User: The target is a STAS/SEC14 domain-containing protein from Thalassomonas.

Target sequence: MTDNALDKNNGNNSGNKPGSYSIEHQDNILDTRVYGPLPPQVVEQYHRDMRSACESFQGKKWGALVTYYGGELITPDTEETLISIAKHRIQHGMVANATVILESKHTDLQQMQLKRIYQSCQLEFHVFTNTEIARNWLSQYLAQQ

Starting minibinder: MTEKEKAEKEFRKLLKKLYKKKVREGVSEEEAKKDYKAKFKAFKLFLKKGKPNNMINLVKEIV

A model of the two together, with the target as the first chain:
Amino acid sequence: MTDNALDKNNGNNSGNKPGSYSIEHQDNILDTRVYGPLPPQVVEQYHRDMRSACESFQGKKWGALVTYYGGELITPDTEETLISIAKHRIQHGMVANATVILESKHTDLQQMQLKRIYQSCQLEFHVFTNTEIARNWLSQYLAQQ
Amino acid sequence: MTEKEKAEKEFRKLLKKLYKKKVREGVSEEEAKKDYKAKFKAFKLFLKKGKPNNMINLVKEIV
């Protein structure tokens, strides 16, 4: 078992618990998992950790693999925030986002909301039903960049 | 009828179509009602921000 998956991310919050997240570097992929809605103080830590993780690529091209467990429909304020965040990450080397939405009753609209958000940023974006399929696509896409 | 009321009426028609589609596809009526209510609640937020078409156009693509 490698230290990458456990040690670097567990200082944030325990993964797999409702209201938690995990962040892991896997070569040029930033693998994040978000378990349900995050409480406000956890959101603040999440944003700090994500900024640090994005900066660690030092401008090299990278891709986001994002897995949501549950979640809510995107609000107008959240949409504005996600667009701003996406632009910042693109400025710092993000070239693609592969997203998986699990355990949600609203996946149909959630995926379309995310598609609109990332298309407005000219980002290569796809939704998958399975994390391993998403990872494989993202790895192949990044190899061609 | 105001522009907001027209948009709301249009969205309700779309959500009724989506509800029927989900039930035909095997979603329980209880879950389809929860989905309807959640999508309408989200729509009202977009309507308050003057962006009803953000939701209307998306739901049109999935009905």
């Amino acid at each position: 078992m490698t230290d990458n998956a456990l040690d670097k991310n567990n200082g944030n919050n325990s993964g797999n618990k409702p209201g938690s997240y995990s962040i892991e570097h896997q070569d040029n992929i930033l693998d994040t998992r978000v378990y349900g809605p995050l409480p406000p103080q956890v959101v603040e830590q999440y944003h700090r950790d994500m900024r640090s993780a994005c900066e660690s690529f030092q401008g090299k091209k990278w891709g986001a693999l994002v897995t949501y467990y549950g979640g809510e429909l995107i609000t107008p304020d959240t949409e504005e925030t996600l667009i701003s965040i996406a632009k910042h990450r693109i400025q710092h080397g993000m070239v693609a986002n592969a997203t998986v939405i699990l355990e949600s009753k609203h996946t149909d609209l959630q995926q379309m909301q995310l598609k609109r958000i990332y298309q407005s940023c000219q980002l290569e974006f796809h939704v998958f039903t399975n994390t391993e399929i998403a990872r494989n696509w993202l790895s192949q896409y990044l190899a061609q960049q | 009828m105001t522009e907001k009321e027209k948009a709301e009426k249009e969205f309700r028609k779309l959500l009724k179509k989506l509800y029927k589609k989900k039930v035909r596809e095997g979603v329980s009526e209880e879950e389809a009602k929860k989905d309807y209510k959640a999508k309408f609640k989200a729509f009202k937020l977009f309507l308050k921000k003057g962006k009803p078409n953000n939701m209307i156009n998306l739901v049109k693509e999935i009905v």

All structures and shifts in binding discussed here are computed predictions, with no measurement to confirm them.

What does L58->T do to the binder?

Model: Predicted affinity rises sharply, and this mutant becomes the parent. In helix 3, leucine rests against the target's L109, M112, Q113 and R116. Threonine keeps that packing except with R116, while binder F46 gains contact with target E79. A smaller, more polar side chain may sit more comfortably where hydrophobic and polar target residues meet.

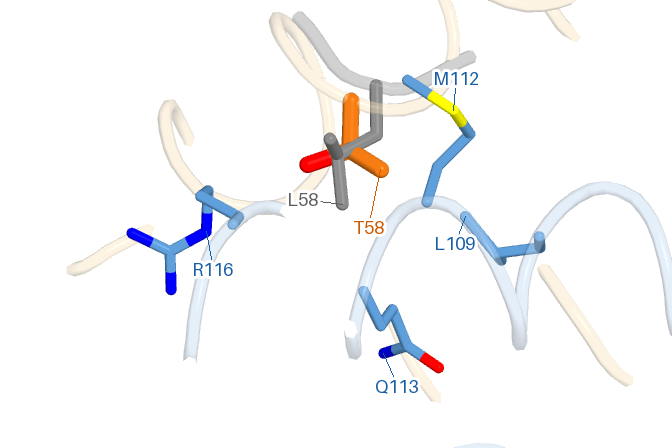
L58->T beside target L109, M112, Q113 and R116, with the old side chain gray, the new one orange and target residues blue. Dashes in these pictures mark polar contacts in a single prediction; the discussion ignores those that don't recur across predictions.

User: What about K51->R?

Model: It scores far below the parent, so lysine stays. This binder loop residue forms a salt bridge with target E80, and with arginine no reliable binding pose emerges. The positive charge is conserved, so the contacts do not explain the drop.

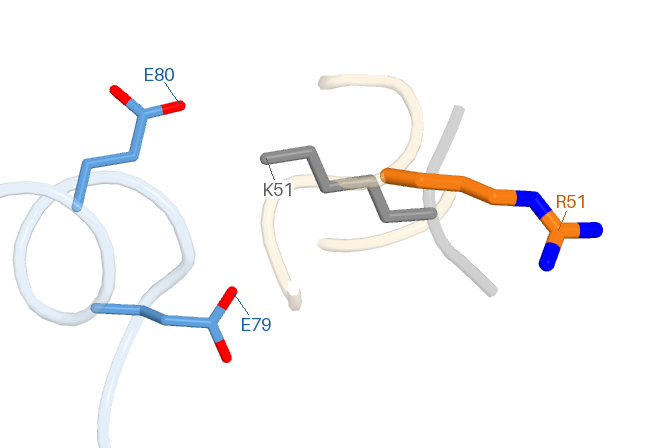
K51->R laid onto the parent's pose, near target E79 and E80.

User: How does A38->H fare?

Model: The modelled interaction gets much weaker, and the change is dropped. Alanine in helix 2 touches target H106. Histidine keeps that contact, reaches target L73 and hydrogen-bonds to target E72, but binder F46 loses its contact with target E79. The larger ring may nudge the helix out of its preferred seat.

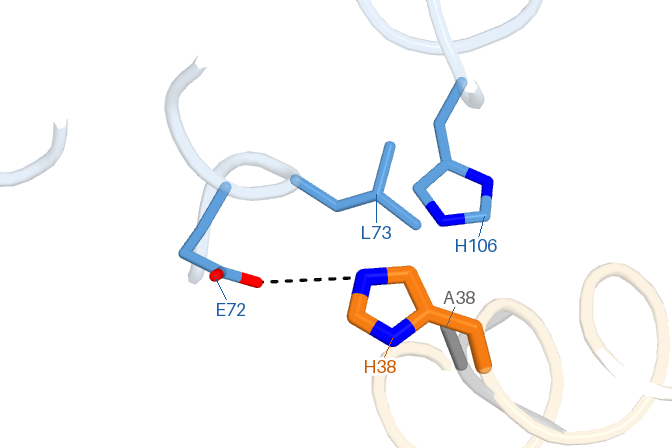
A38->H with target E72, L73 and H106.

User: And F46->I?

Model: This mutant is expected to be a far weaker binder, so the parent stands. Phenylalanine in helix 2 lies across the target's I74, T75, P76 and E79, whereas the isoleucine mutant cannot be placed with confidence. A shorter, branched side chain probably cannot cover the surface that the ring does.

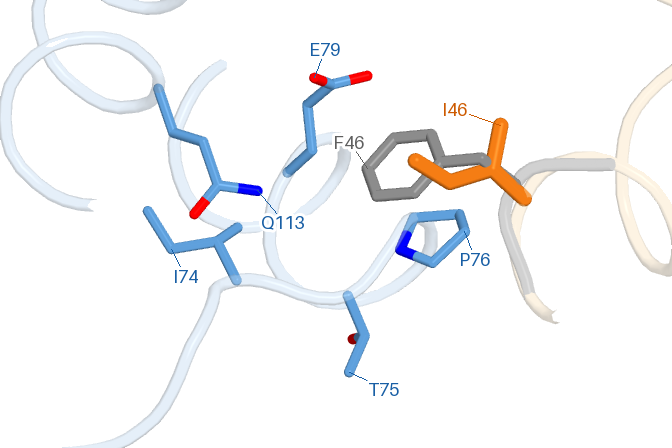
F46->I laid onto the parent's pose, with target I74, T75, P76, E79 and Q113.

User: What happens with D35->K/V59->A?

Model: Predicted affinity falls steeply, and neither change is kept. In the parent, D35 in helix 2 hydrogen-bonds to target H106, and V59 in helix 3 meets target L109. Lysine might seem to suit the nearby negative charge of target D108, yet the mutant has no dependable pose. Losing the hydrogen bond, the hydrophobic packing or both could be responsible.

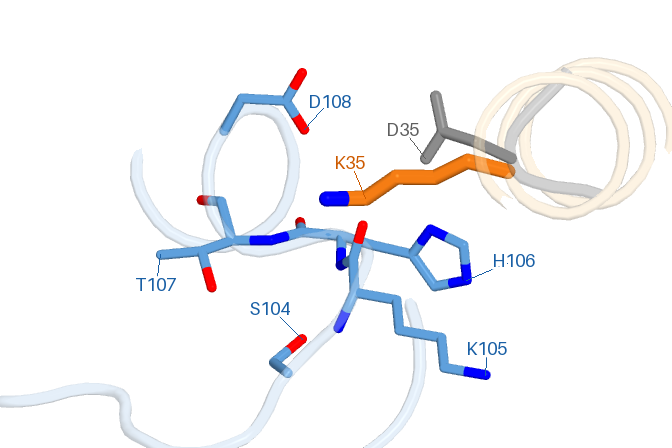
D35->K laid onto the parent's pose, beside target S104, K105, H106, T107 and D108.

User: What does A42->V/F46->Y give?

Model: The modelled interaction gets stronger, making this the new parent, with T58 retained. Valine in helix 2 contacts target L73, as alanine does. Tyrosine still lies against target T75 and P76, and adds hydrogen bonds to the target's E79 and the backbone of I74 and T75. Binder N54 also regains a backbone hydrogen bond with target R116. The new hydroxyl is a plausible source of the gain, but neither change is tested alone.

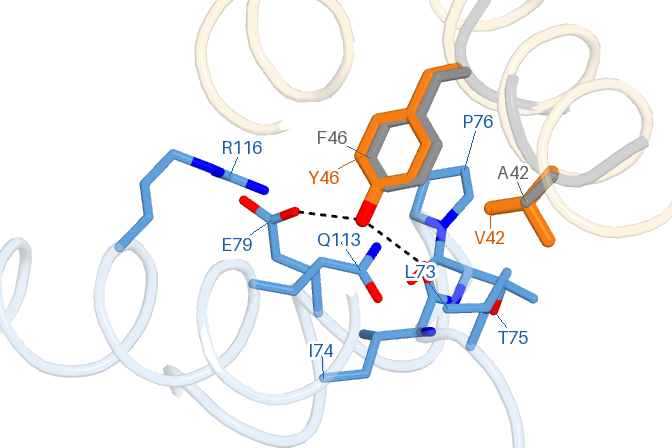
A42->V/F46->Y with target L73, I74, T75, P76, E79, Q113 and R116.

User: How about Y46->K/T58->Y?

Model: It scores far below the parent and is set aside. In the parent, Y46 grips the target's I74 to P76 stretch and E79, while T58 adds a hydrogen bond with target R116 to its packing. The mutant adopts a different pose, in which neither new residue keeps a lasting contact. Removing one ring and crowding in another may both contribute.

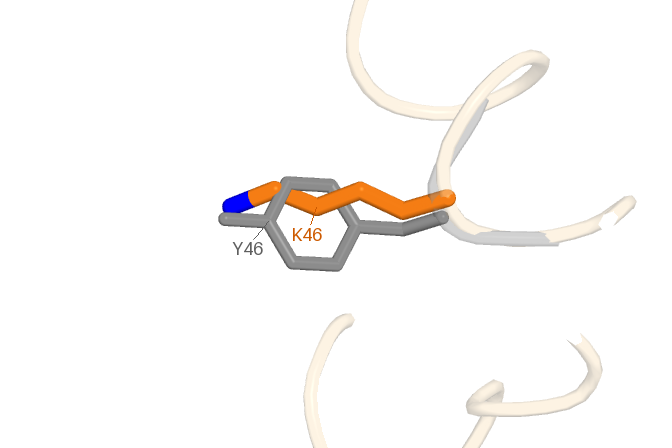
Y46->K with the parent laid onto the new pose and no target residue close enough to draw.

User: What is the effect of A38->V/V42->P?

Model: Predicted affinity is about level, and the parent stays. Valine at 38 touches target L73 as well as H106, and proline keeps the contact with L73. Binder Y46 gains packing with target E79 but loses its bond to the I74 backbone, and binder M55 and V59 leave target L109. Proline usually strains a helix, so the tolerance is notable; gains and losses may offset each other.

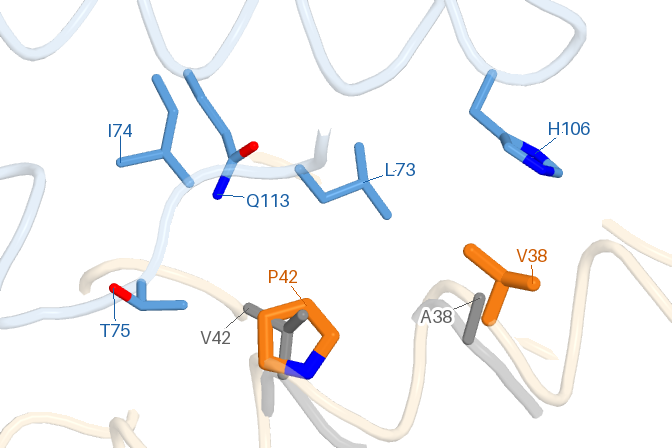
A38->V/V42->P with target L73, I74, T75, H106 and Q113.

User: And I62->Y?

Model: The mutant is expected to be a weaker binder, so isoleucine remains. From helix 3, isoleucine touches the target's D108, L109 and M112, while tyrosine reaches only M112. Binder D35 loses its hold on target H106, and binder K39 trades target L73 for M112. Although binder Y46 gains packing with target E79, the bulky ring at 62 seems to disturb the wider fit.

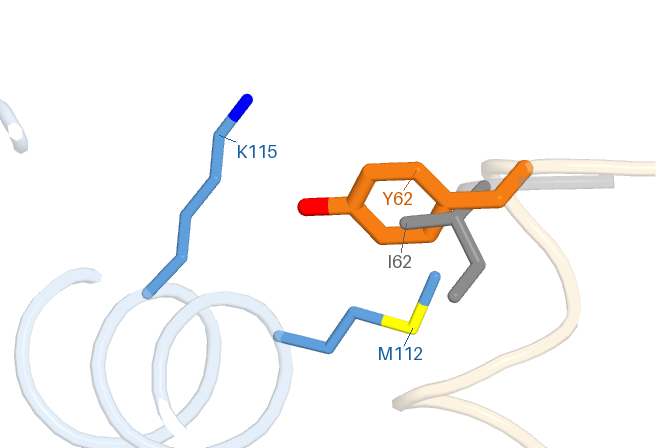
I62->Y with the parent laid onto the new pose, near target M112 and K115.

User: What does L18->I do?

Model: It scores about the same as the parent and is not adopted. Either side chain in helix 1 only grazes target D108, which probably leaves little for such a conservative swap to alter.

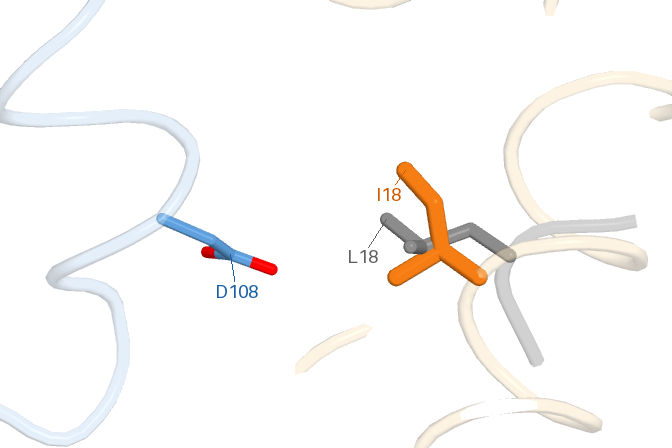
L18->I near target D108.

User: How does L45->E compare?

Model: The modelled interaction is essentially unchanged, and leucine stays. In helix 2, both side chains lie against target T75 and P76. Glutamate's carbon stem may supply the packing while its charge stays in water.

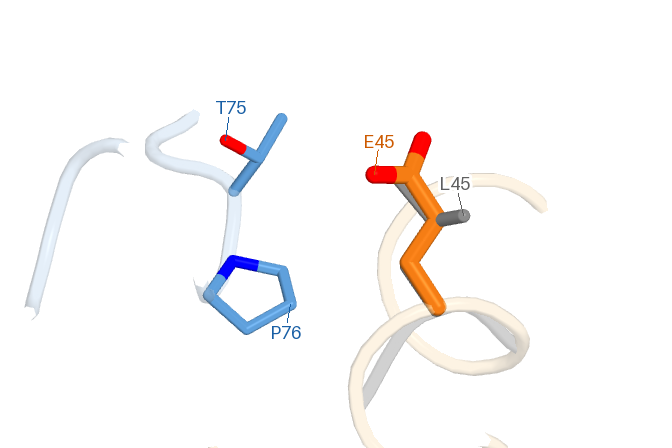
L45->E with target T75 and P76.

User: What about the pair L18->Y/L45->E?

Model: Predicted affinity falls, so the parent is kept. Glutamate again preserves the contacts at 45. Tyrosine goes beyond leucine's glancing touch to press against target D108 and hydrogen-bond to it. However, binder K22 loses its salt bridge to D108, and binder D35 no longer packs against target H106 or sits near D108. Since L45->E alone is neutral, tyrosine is the likelier cause, perhaps by displacing a more useful partner.

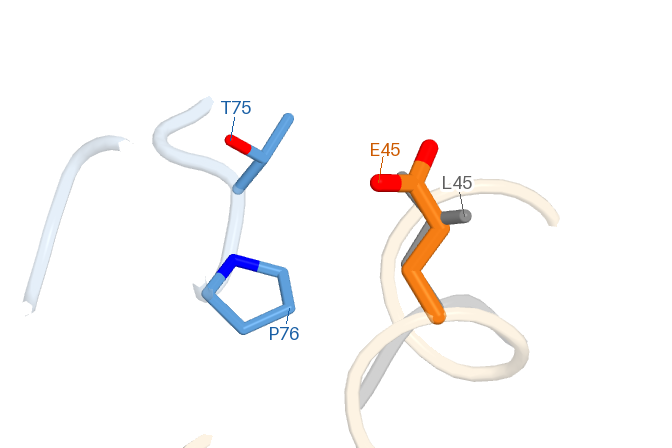
The L45->E change of the pair, beside target T75 and P76.

User: What comes of D35->N/L45->I?

Model: This mutant scores far below the parent and is discarded. Asparagine touches target H106 without aspartate's hydrogen bond, and isoleucine keeps target P76 but loses T75. Binder A38 and M55 lose target H106 and L109, respectively. New contacts, including a hydrogen bond from binder K39 to H106, apparently do not compensate, though the two changes cannot be separated here.

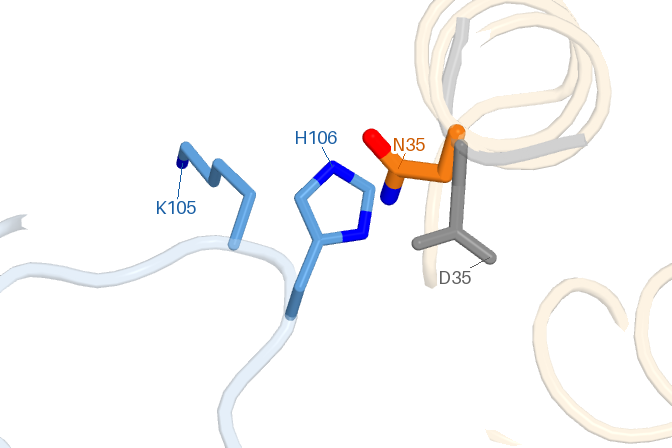
D35->N with target K105 and H106.

User: And M55->F?

Model: The modelled interaction gets weaker, so methionine is retained. In helix 3 it rests on target L109, and phenylalanine additionally reaches target Q113. Binder K39 gains a hydrogen bond to target H106, but binder D35 stops packing there and binder K22 loses its salt bridge with target D108. The rigid ring may shift the binder at the expense of distant contacts.

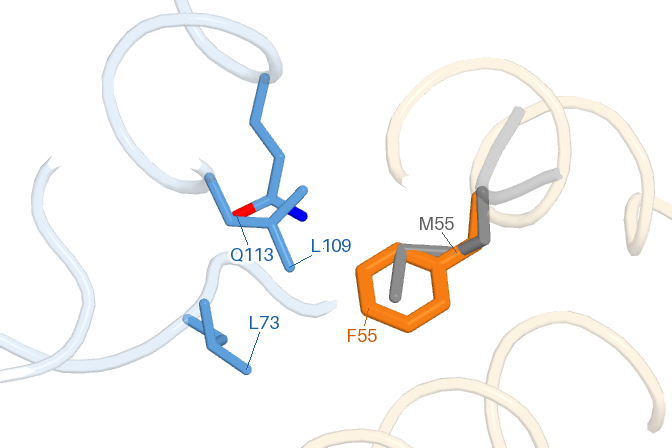
M55->F with target L73, L109 and Q113.

User: How does D35->V turn out?

Model: Predicted affinity falls sharply, and aspartate stays. Valine still touches target H106 but cannot hydrogen-bond to it. Binder K39 bonds to H106 instead and binder E31 packs against target K105, while binder A38 loses H106 and binder M55 loses target L109. This single change suggests that aspartate's hydrogen bond helps seat the binder and outweighs any repulsion from target D108.

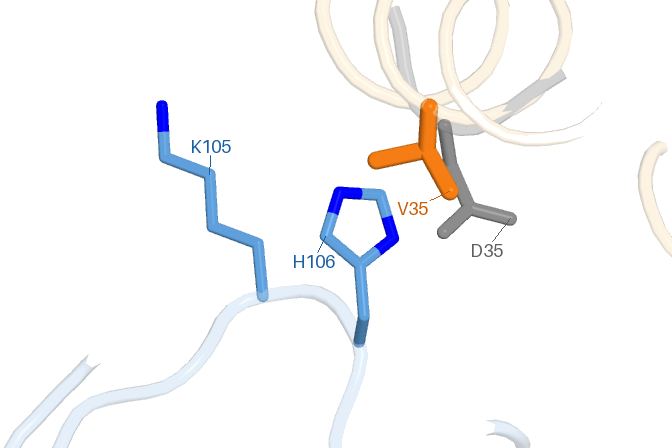
D35->V with target K105 and H106.

User: What does V42->L/M55->Q do?

Model: It scores far below the parent, which stays. Binder V42 and M55 sit against target L73 and L109, respectively, and the mutant finds no convincing pose. Leucine may be too large at 42, or glutamine too polar at 55; the pair does not distinguish these.

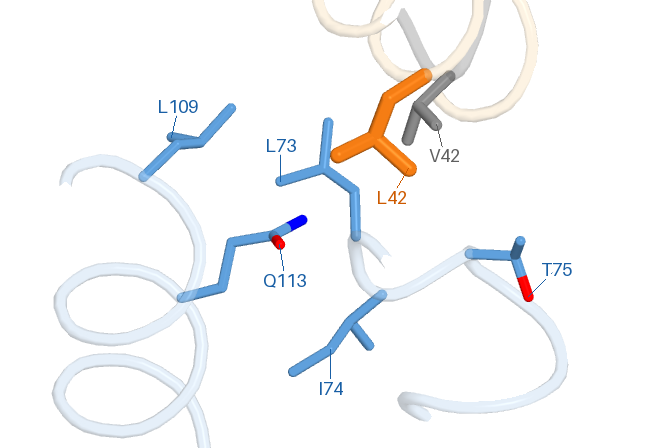
V42->L laid onto the parent's pose, with target L73, I74, T75, L109 and Q113.

User: What about E31->V/D35->L?

Model: It is expected to be a weaker binder, and neither change carries forward. In helix 2, E31 forms a salt bridge with target K105, whereas valine makes no stable contact. Leucine at 35 packs against target K105 and H106 without aspartate's hydrogen bond. Binder K39 swaps its salt bridge with target D108 for a bond to H106, and binder A38 and M55 again lose their contacts. Hydrophobic packing seems a poor substitute for these polar pairings. The predicted loss is milder than in the other mutants that replace D35, perhaps because leucine reaches K105, although the accompanying change at 31 leaves that uncertain.

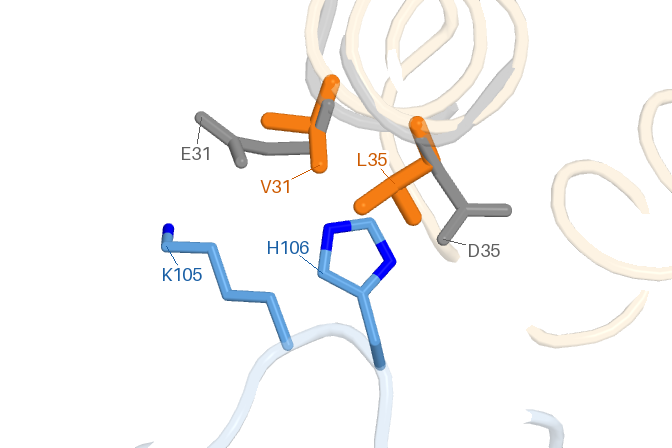
E31->V/D35->L with target K105 and H106.

User: And A38->E/Y46->K?

Model: The modelled interaction gets far weaker, leaving the parent in place. There, A38 fits against target H106, and Y46 packs and hydrogen-bonds around target T75. The mutant has no trustworthy pose. Both crowding at 38 and losing the ring at 46 could contribute.

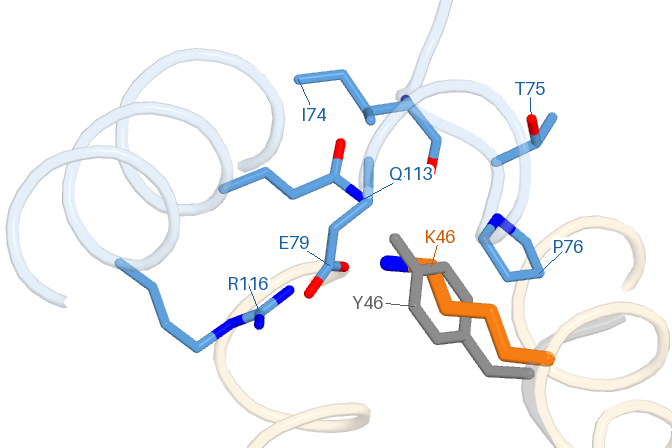
Y46->K laid onto the parent's pose, with target I74, T75, P76, E79, Q113 and R116.

User: Which design is best overall, and what does this target want from a binder?

Model: The best carries A42->V/F46->Y/L58->T, and its predicted affinity is far above the starting design's.

Final sequence: MTEKEKAEKEFRKLLKKLYKKKVREGVSEEEAKKDYKAKFKVFKLYLKKGKPNNMINTVKEIV

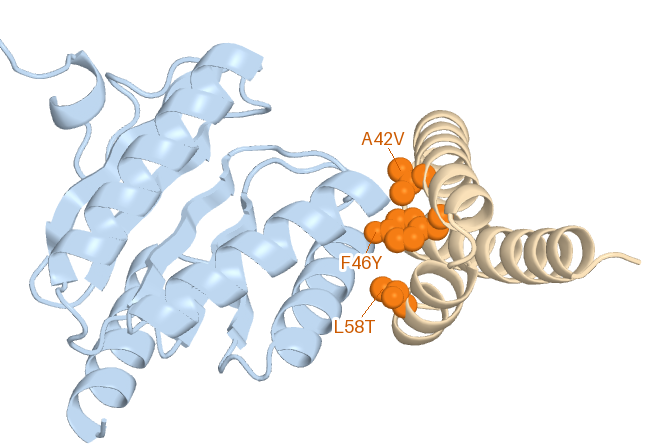
The final complex, with the target pale blue, the binder pale orange and side chains that differ from the start as orange spheres.

The predictions favor an aromatic residue at binder position 46, with tyrosine able to bond to target E79 and the I74 and T75 backbone. They favor compact threonine at 58, against target L109, M112, Q113 and R116, and aspartate at 35 for target H106. Modest hydrophobic side chains at binder 38, 42, 55, 59 and 62 cover target H106, L73, L109 and M112. Around them, binder K22 and K39 pair with target D108, binder E31 with target K105, and binder K49 with target D77.

Isoleucine at 18 and glutamate at 45 are tolerated. The predictions disfavor replacing D35, removing the ring at 46, or introducing rings at 38, 55, 62 and probably 18. They also prefer lysine to arginine at 51, for unclear reasons. A new local contact is often a poor trade when existing contacts elsewhere are lost.